# Shaping a helical minibinder against a CdiI immunity protein

The target was a protein from Hyphomicrobiales bacteria containing a CdiI immunity domain, and the sequence used here may represent just one domain of it.

Target sequence: MGCSLSPELSSLIDAHRVAFETFEATHEDDENFLTASRAEDLARYDVALRTCVSDAEFVGKLRYLLEIERSLWGDPEFLTQFGSIAVAVKEYLDQSATPQ

Starting minibinder, 73 residues: SEELEAELEALNKENIPLVIEMLGSGKKGKFKIKNGEDPEKVKKENRKVLDKVDDNFAKIDEVEAKIAAAAAQ

Predicted structure:
């Protein structure tokens, strides 16, 4: 169900999806290629760093990031760095270690 | 259904340790190929961990679909 994601996280995901689609539509010879690539990268890390309020929301974030990383890198056994996922996990574990 | 929601919650809790295992293959939260390691062997080990994560998401998808179907009735 989509009700696990906060409005704030959903908004960041929507913004990233626009940047992702823009990047994918940009040919590598296009003068805007680097700008589109950087915009996608920044938006992806905005999603990764967004604080989650529940395990269900966090898993929803992980699902999205994994879908995107697979789309960017292809073959799942390919040795690529899952940087945004690693950042998201570290942020969530750090949050859980300091309950208030 | 309460049973399906509980199953979903359990699958979500199980997901986090699996993703941590995936990331831990490279130590320090990154995938790495250490000096002297066979890239194909490391790739094969990473695939086993990725398969566990994919299996968990597939179960989550199935339960979410059942919840959505029940809500549509």
């Amino acid at each position: 169900m989509g009700c696990s994601l906060s409005p704030e996280l959903s908004s960041l995901i929507d913004a990233h999806r626009v940047a992702f689609e823009t990047f994918e539509a940009t040919h590598e010879d296009d003068e805007n290629f680097l700008t589109a690539s950087r915009a996608e990268d920044l938006a992806r890390y905005d999603v990764a760093l967004r604080t989650c309020v529940s395990d269900a929301e966090f898993v929803g974030k992980l699902r999205y990031l994994l879908e995107i990383e697979r789309s960017l890198w292809g073959d799942p056994e390919f040795l690529t760095q899952f940087g945004s996922i690693a950042v998201a996990v570290k942020e969530y574990l750090d949050q859980s270690a300091t309950p208030q | 259904s309460e049973e399906l929601e509980a199953e979903l919650e359990a699958l979500n809790k199980e997901n986090i340790p699996l993703v941590i295992e995936m990331l831990g293959s490279g130590k320090k939260g990154k995938f790495k190929i250490k000096n002297g390691e066979d890239p194909e062997k490391v790739k094969k080990e990473n695939r086993k961990v990725l398969d566990k994560v994919d299996d968990n998401f597939a179960k989550i998808d199935e339960v979410e679909a059942k919840i959505a179907a029940a809500a549509a009735q």

The site on the target was mostly helical. It included a hydrophobic stretch from Phe58 to Leu66, further nonpolar residues from Phe78 to Leu93, and charged side chains such as Asp55, Arg63, Arg70 and Glu77. Loops contributed Met1, Gly2, Asp75 and Pro76.

All structures and binding outcomes here were computed, and none was tested by experiment. Each variant was made from the best design so far, called the working design, and compared with it. The starting binder could not be placed on the target with confidence.

## Variant 1: positions 6, 12, 46 and 47

Alanine 6 to lysine and asparagine 12 to histidine in helix 1 came with asparagine 46 to glutamine and arginine 47 to glutamine in helix 2. Predicted binding was stronger, and this became the working design.

The binder now had a defined position. His12 rested against the target's Asp55, Ala56 and Val59, while Gln46 lay on its Leu79. Gln47 only grazed target Pro76, and Lys6 had no lasting contact. His12 and Gln46 were plausible contributors, though neither was tested alone.

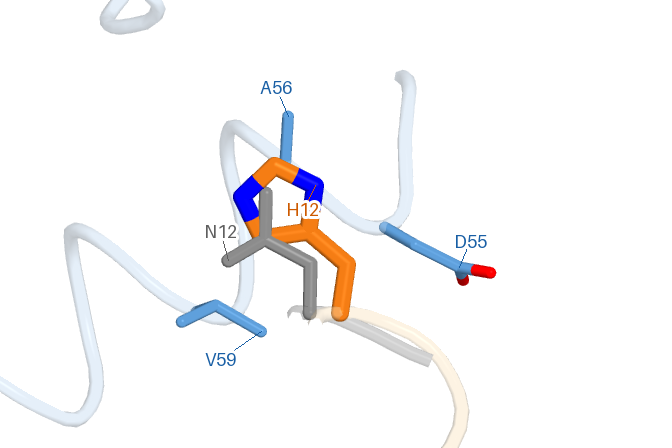
Asparagine 12 to histidine beside target Asp55, Ala56 and Val59, with the old side chain gray, the new one orange and the target's residues blue. Here and below, any dashes link polar atoms that lie close in one sampled model; a bond that most other predictions lack is treated as absent in the text.

## Variant 2: positions 15, 50, 57 and 61

Asparagine 15 to isoleucine in helix 1 was combined with leucine 50 to isoleucine, phenylalanine 57 to serine and aspartate 61 to tyrosine in helix 2. Computed binding went down sharply.

No reliable pose remained. On the target, Asn15 had touched Val59, Leu50 had covered Leu66 and Arg70, Phe57 had lain across Val59 and Arg63, and Asp61 had paired with Arg63. Giving up an aromatic ring and a salt bridge together may have been too much.

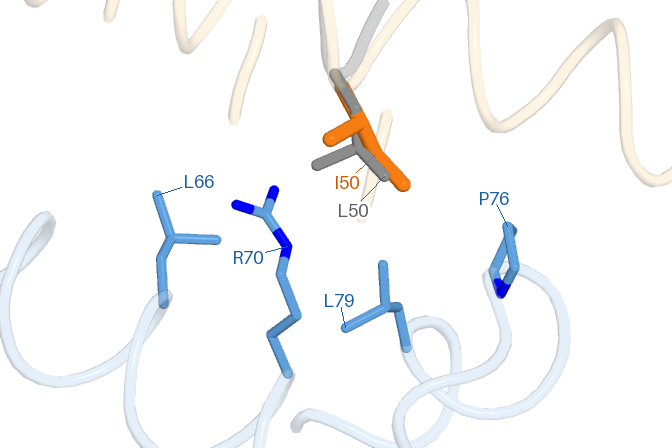
Leucine 50 to isoleucine near target Leu66, Arg70, Pro76 and Leu79.

## Variant 3: positions 19, 22, 54 and 57

The mutations were valine 19 to glutamine, methionine 22 to phenylalanine, aspartate 54 to glutamate and phenylalanine 57 to leucine. The result was a far poorer predicted binder.

Its placement became uncertain. In helix 1, Val19 had met the target's Leu62, and Met22 its Leu66, Phe82 and Ile85. A polar amide and a rigid ring may have suited that greasy surface badly. The variant also altered Asp54, the salt bridge partner of target Arg70, and removed the Phe57 ring, so the cause stayed open.

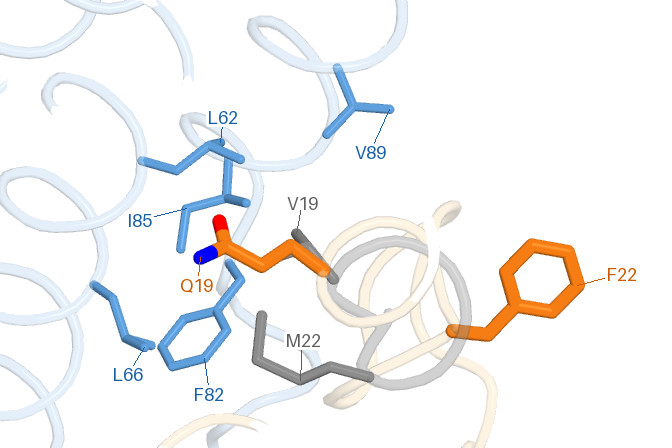
Valine 19 to glutamine and methionine 22 to phenylalanine, overlaid on the earlier pose with target Leu62, Leu66, Phe82, Ile85 and Val89.

## Variant 4: positions 30 and 60

With lysine 30 to arginine in helix 1 and isoleucine 60 to lysine in helix 2, the modelled interaction got much weaker.

The binder no longer docked convincingly. Lys30 had only brushed the target's Thr80, and Ile60 its Val59, so the old contacts did little to explain this. One possibility was repulsion between the new Lys60 and nearby target Arg63.

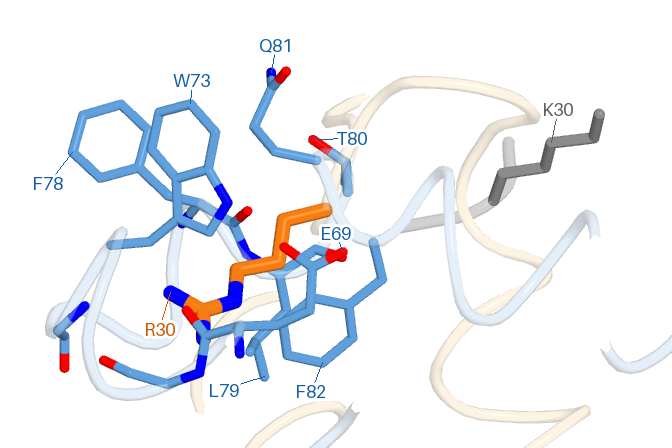
Lysine 30 to arginine, overlaid on the earlier pose near target Trp73, Leu79, Thr80 and Phe82.

## Variant 5: position 32

A single mutation in helix 1, lysine 32 to arginine, was predicted to boost binding and joined the working design.

Neither side chain made steady contact with the target, and both were positively charged. The contacts offered no explanation for the gain.

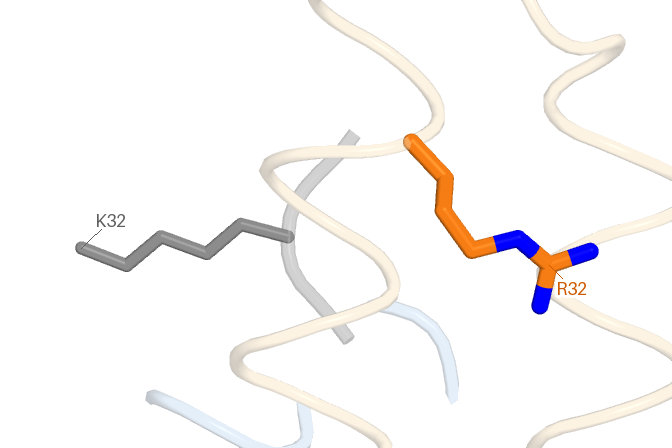
Lysine 32 to arginine, with the old binder overlaid on the new pose and no target residue close enough to draw.

## Variant 6: positions 47 and 60

Glutamine 47 to threonine and isoleucine 60 to threonine, both in helix 2, left predicted binding far weaker.

Gln47 had by now no steady contact, and Thr47 just reached the target's Pro76. Position 60 traded a light touch on target Val59 for one on Arg63. Elsewhere, binder Ile16 lost target Tyr92. Threonine is a poor helix former, so adding two may have unsettled the helix.

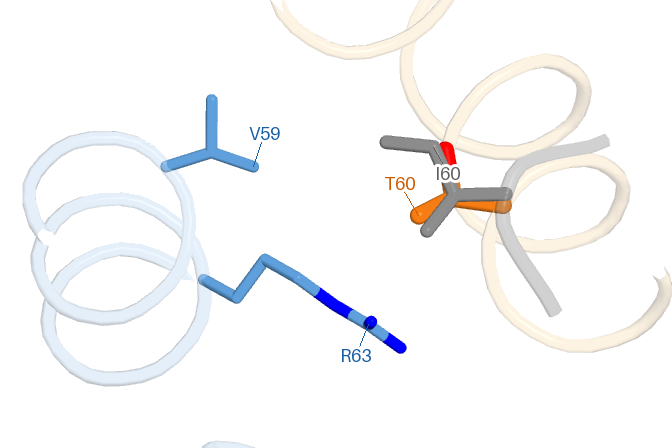
Isoleucine 60 to threonine beside target Val59 and Arg63.

## Variant 7: positions 22 and 53

Methionine 22 to isoleucine was paired with valine 53 to isoleucine in helix 2. Computed binding fell a long way.

The complex had no dependable arrangement. Met22 had nestled among the target's Leu66, Leu79, Phe82 and Ile85, while Val53 had skimmed Leu66. Both replacements were hydrophobic, which suggested a problem of shape: isoleucine lacks methionine's flexible reach and is bulkier than valine.

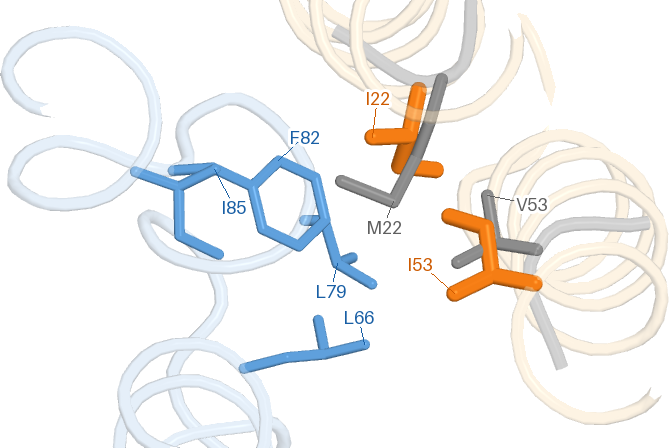
Methionine 22 to isoleucine and valine 53 to isoleucine with target Leu66, Leu79, Phe82 and Ile85.

## Variant 8: positions 15, 46, 47 and 61

Asparagine 15 to phenylalanine, glutamine 46 to phenylalanine and glutamine 47 to phenylalanine accompanied aspartate 61 to glycine. Together they were predicted to diminish binding greatly.

The pose became unreliable. Large rings replaced the amides that had met the target's Val59 and Leu79, as well as the uninvolved Gln47, and may have crowded the interface. Glycine also removed the carboxylate facing target Arg63 and could have loosened helix 2.

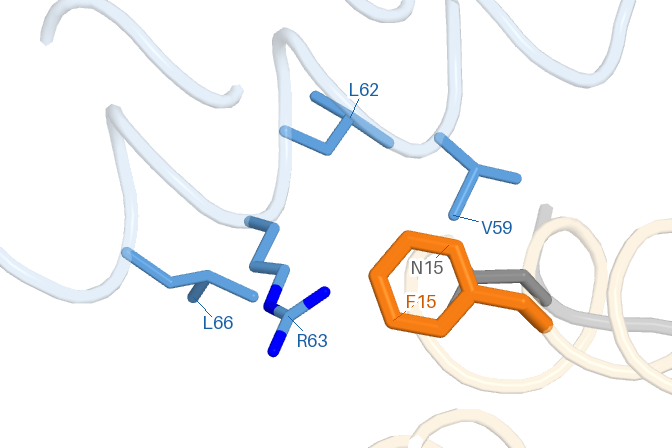
Asparagine 15 to phenylalanine near target Val59, Leu62, Arg63 and Leu66.

## Variant 9: position 13

Changing lysine 13 to methionine in helix 1 gave a poorer predicted binder.

Both side chains made only glancing contact with the target's Asp55, but neighboring binder His12 lost its hold on that residue. A positive charge near the aspartate probably helped keep this part of the helix in place.

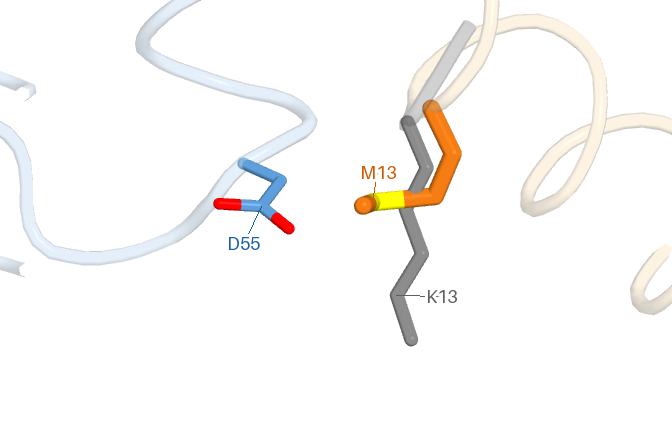
Lysine 13 to methionine beside target Asp55.

## Variant 10: position 57

Phenylalanine 57 to alanine, on its own, made the modelled interaction much weaker.

Without the ring that had covered the target's Val59 and Arg63, the binder had no well-defined pose. An aromatic face can shield a valine and lie along an arginine, whereas a methyl group offers little to either. This isolated Phe57 as important and suggested that its loss had contributed in variants 2 and 3.

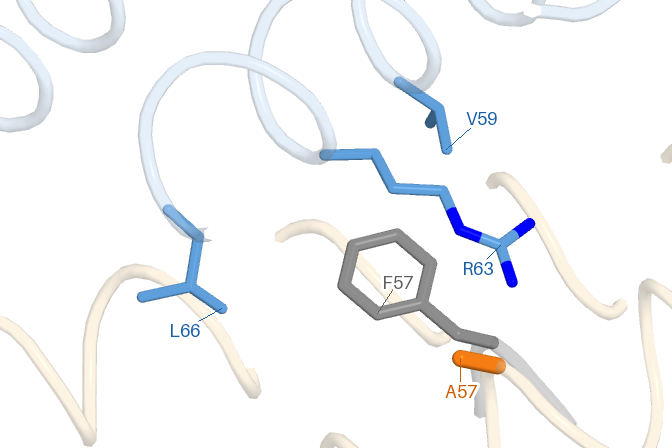
Phenylalanine 57 to alanine, overlaid on the earlier pose with target Val59, Arg63 and Leu66.

## Variant 11: positions 26 and 57

Predicted binding was much weaker after glycine 26 to glutamine in helix 1 and phenylalanine 57 to glutamate.

Again the binder could not be positioned reliably. Glutamate might in principle have paired with the target's Arg63, but it was a poor cover for Val59. Gly26 had sat at the edge of target Leu79 and Thr80, where a longer side chain may also have interfered.

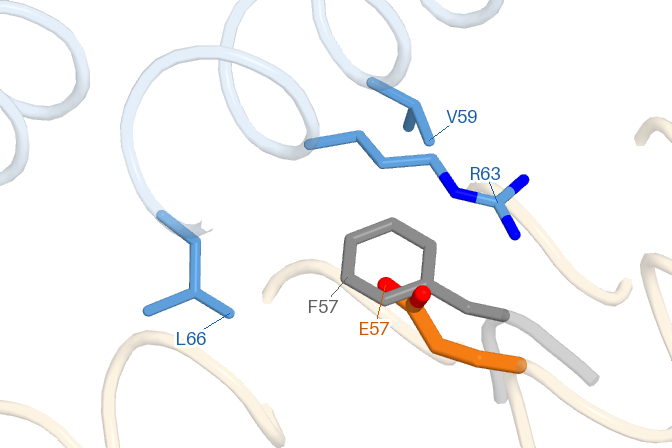
Phenylalanine 57 to glutamate, overlaid on the earlier pose with target Val59, Arg63 and Leu66.

## Variant 12: positions 22, 46, 50 and 57

This variant carried methionine 22 to lysine, glutamine 46 to arginine, leucine 50 to phenylalanine and phenylalanine 57 to leucine. Computed binding dropped steeply.

No trustworthy complex emerged. Positive charges replaced Met22 and Gln46, which had both rested on hydrophobic target residues, including Leu79. Position 50 grew where it had met target Leu66 and Arg70, and position 57 lost its ring. Any of these could have spoiled the fit.

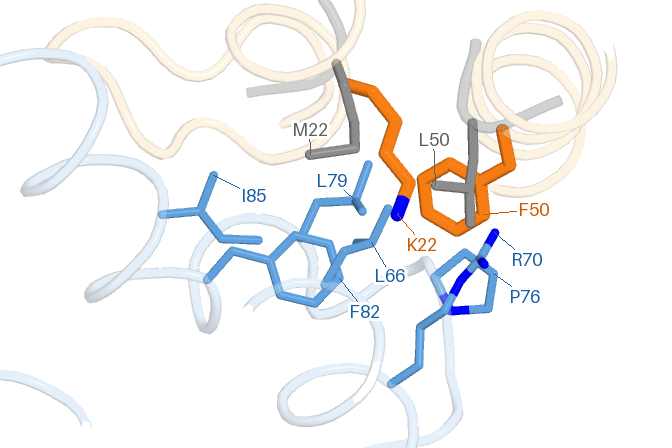
Methionine 22 to lysine and leucine 50 to phenylalanine, overlaid on the earlier pose with target Leu66, Arg70, Leu79, Phe82 and Ile85.

## Variant 13: positions 15 and 23

Asparagine 15 to histidine and leucine 23 to phenylalanine, both in helix 1, produced a much poorer predicted binder.

His15 kept the contact with target Val59. Leu23 had lain on the target's Ile85, Ala86 and Val89, and Phe23 exchanged Val89 for Leu79. Binder Val19 picked up Val89 and Leu50 picked up Leu79, but Met22 lost target Leu66. The larger rings may have rearranged the packing without tightening it.

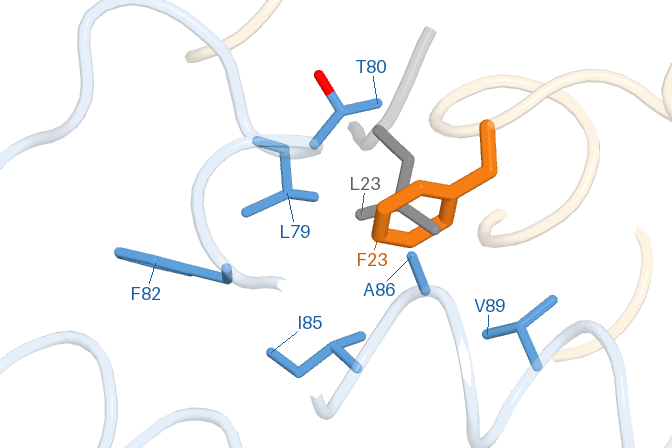
Leucine 23 to phenylalanine among target Leu79, Ile85, Ala86 and Val89.

## Variant 14: position 61

With aspartate 61 to serine alone, computed binding went down.

The salt bridge to the target's Arg63 dwindled to a faint contact. Binder Glu64 took up the pairing and Phe57 reached target Leu62, while His12 lost target Asp55. The substitute bridge apparently did not compensate, which argued for an acid at position 61 itself.

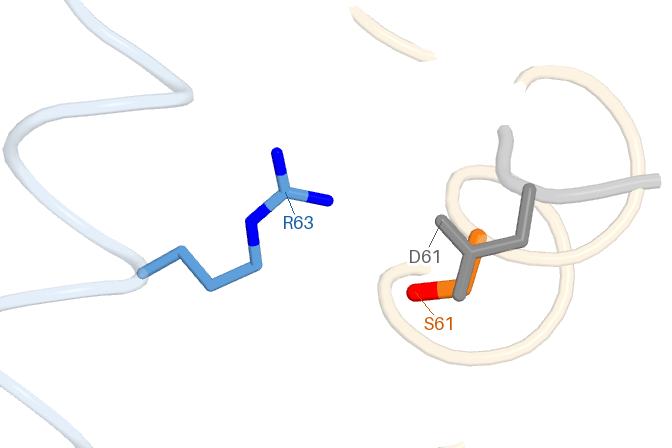
Aspartate 61 to serine beside target Arg63.

## Variant 15: positions 15 and 28

Asparagine 15 to glutamine and lysine 28 to glutamate, both in helix 1, made predicted binding far stronger. Both were carried into the working design.

Gln15 sat on the target's Val59 as Asn15 had, and position 28 stayed clear of the target. The new contacts came from binder Lys43 in helix 2, which met target Pro76 and formed a salt bridge with Glu77. Glutamine favors helices more than asparagine does, and the charge reversal may have altered interactions within the binder. Either could have helped indirectly.

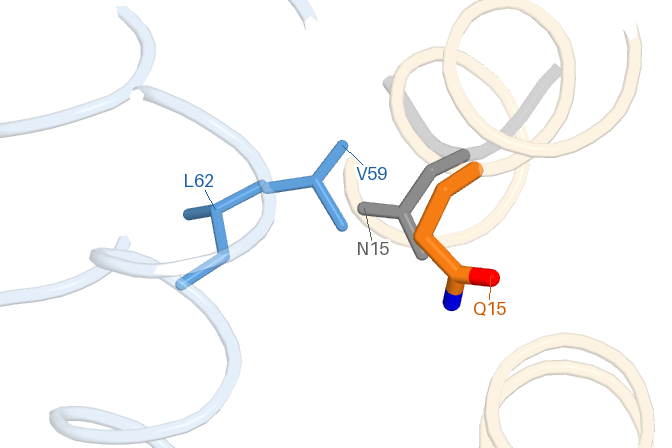
Asparagine 15 to glutamine near target Val59 and Leu62.

## Variant 16: positions 46 and 54

The modelled interaction weakened greatly with glutamine 46 to glutamate and aspartate 54 to glutamate.

Gln46 had lain against the target's Pro76 and Leu79, but Glu46 hardly reached Leu79. Glu54 kept the salt bridge to target Arg70. The binder also lost the links from Met22 to target Phe78, Lys43 to Glu77 and Leu50 to Asp75. An acid at 46 may have been unwelcome beside this partly acidic patch, or the longer Glu54 may have nudged the helix.

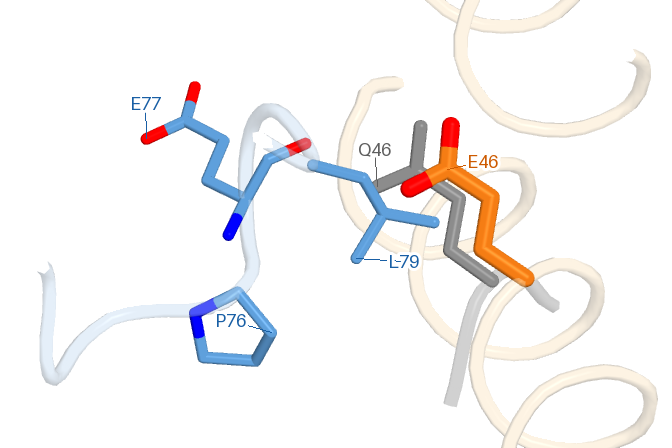
Glutamine 46 to glutamate near target Pro76, Glu77 and Leu79.

## Variant 17: positions 16 and 22

Isoleucine 16 to leucine and methionine 22 to tyrosine, both in helix 1, were predicted to diminish binding severely.

The binder shifted. Leu16 kept the target's Phe58 but swapped Asp55 and Tyr92 for Val89. Met22 had fitted among target Leu66, Phe78, Leu79 and Ile85, whereas Tyr22 merely grazed Pro76. Binder Lys43, Gln46 and Leu50 all lost contacts, although Phe57 gained target Leu62. The stiff, polar-tipped ring probably could not occupy methionine's space.

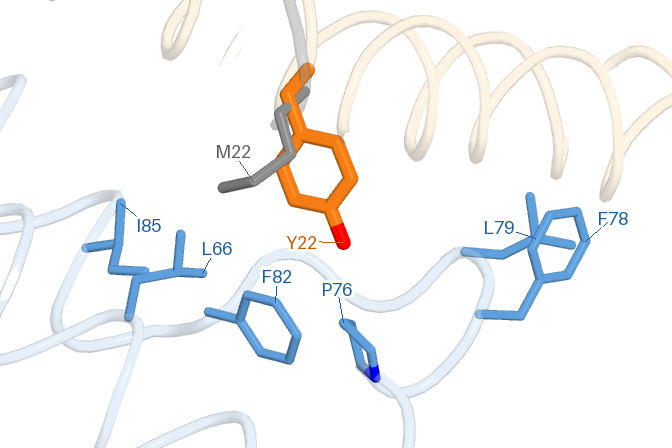
Methionine 22 to tyrosine with target Leu66, Pro76, Phe78, Leu79 and Ile85.

## Variant 18: positions 61 and 65

After aspartate 61 to proline and alanine 65 to isoleucine in helix 2, computed binding went down substantially.

Pro61 only brushed the target's Arg63 where Asp61 had formed a salt bridge, and position 65 stayed out of contact. Binder Met22 traded target Phe78 for Phe82, and Phe57 gained Leu62, while Lys43 lost Pro76 and Leu50 lost Asp75. Besides removing the charge, proline probably distorted the helix.

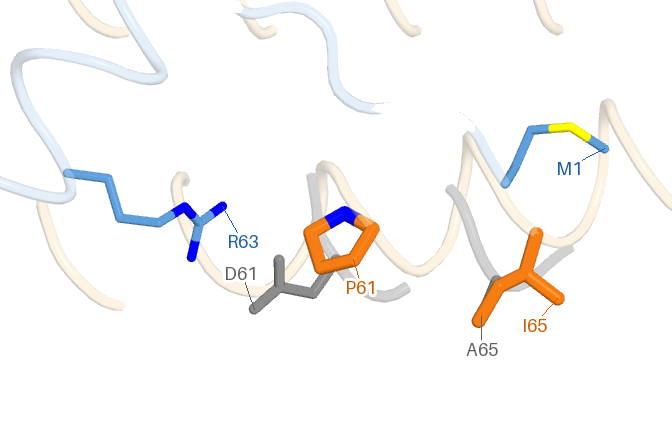
Aspartate 61 to proline and alanine 65 to isoleucine with target Met1 and Arg63.

## The final design and what the target wants

Variant 15 was the best overall, a far better predicted binder than the start, with a confidently modelled interface. It combined Lys6, His12, Gln46 and Gln47 from variant 1 with Arg32 from variant 5 and its own Gln15 and Glu28.

Final sequence: SEELEKELEALHKEQIPLVIEMLGSGKEGKFRIKNGEDPEKVKKEQQKVLDKVDDNFAKIDEVEAKIAAAAAQ

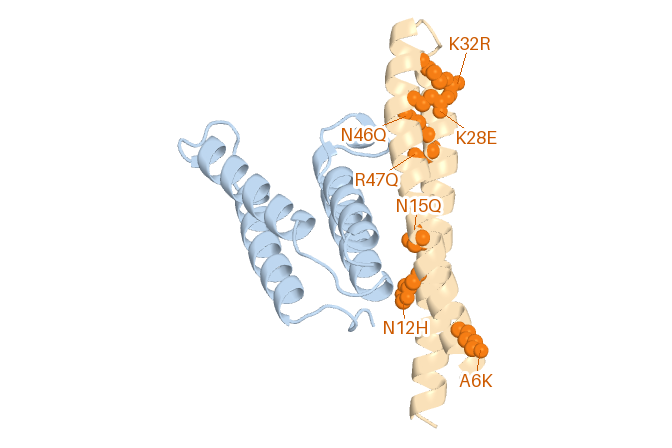
The final complex, with the target pale blue, the binder pale orange and side chains that differ from the start as orange spheres.

The predictions favored a closely fitted hydrophobic center. From helix 1, Ile16 met the target's Phe58 and Tyr92, Val19 its Leu62, Ile20 its Val89, and Leu23 its Ile85, Ala86 and Val89. Flexible Met22 reached among target Leu66, Phe78, Leu79 and Ile85. From helix 2, Leu50 lay against target Arg70, Asp75 and Phe78, and aromatic Phe57 covered Val59, Arg63 and Leu66.

Around that center, they favored complementary charges: binder Lys13 opposite target Asp55, Lys43 opposite Glu77, Asp54 opposite Arg70 and Asp61 opposite Arg63. Polar side chains completed the rim, with His12 and Gln15 on target Val59 and Gln46 on Pro76 and Leu79.

The clearest changes to avoid, each tested alone, were stripping the ring from position 57 and neutralizing position 13 or 61. Evidence from combined mutations also weighed against replacing Met22, adding bulky rings at 15 or 23, putting a charge at 46, and placing poor helix formers in helix 2.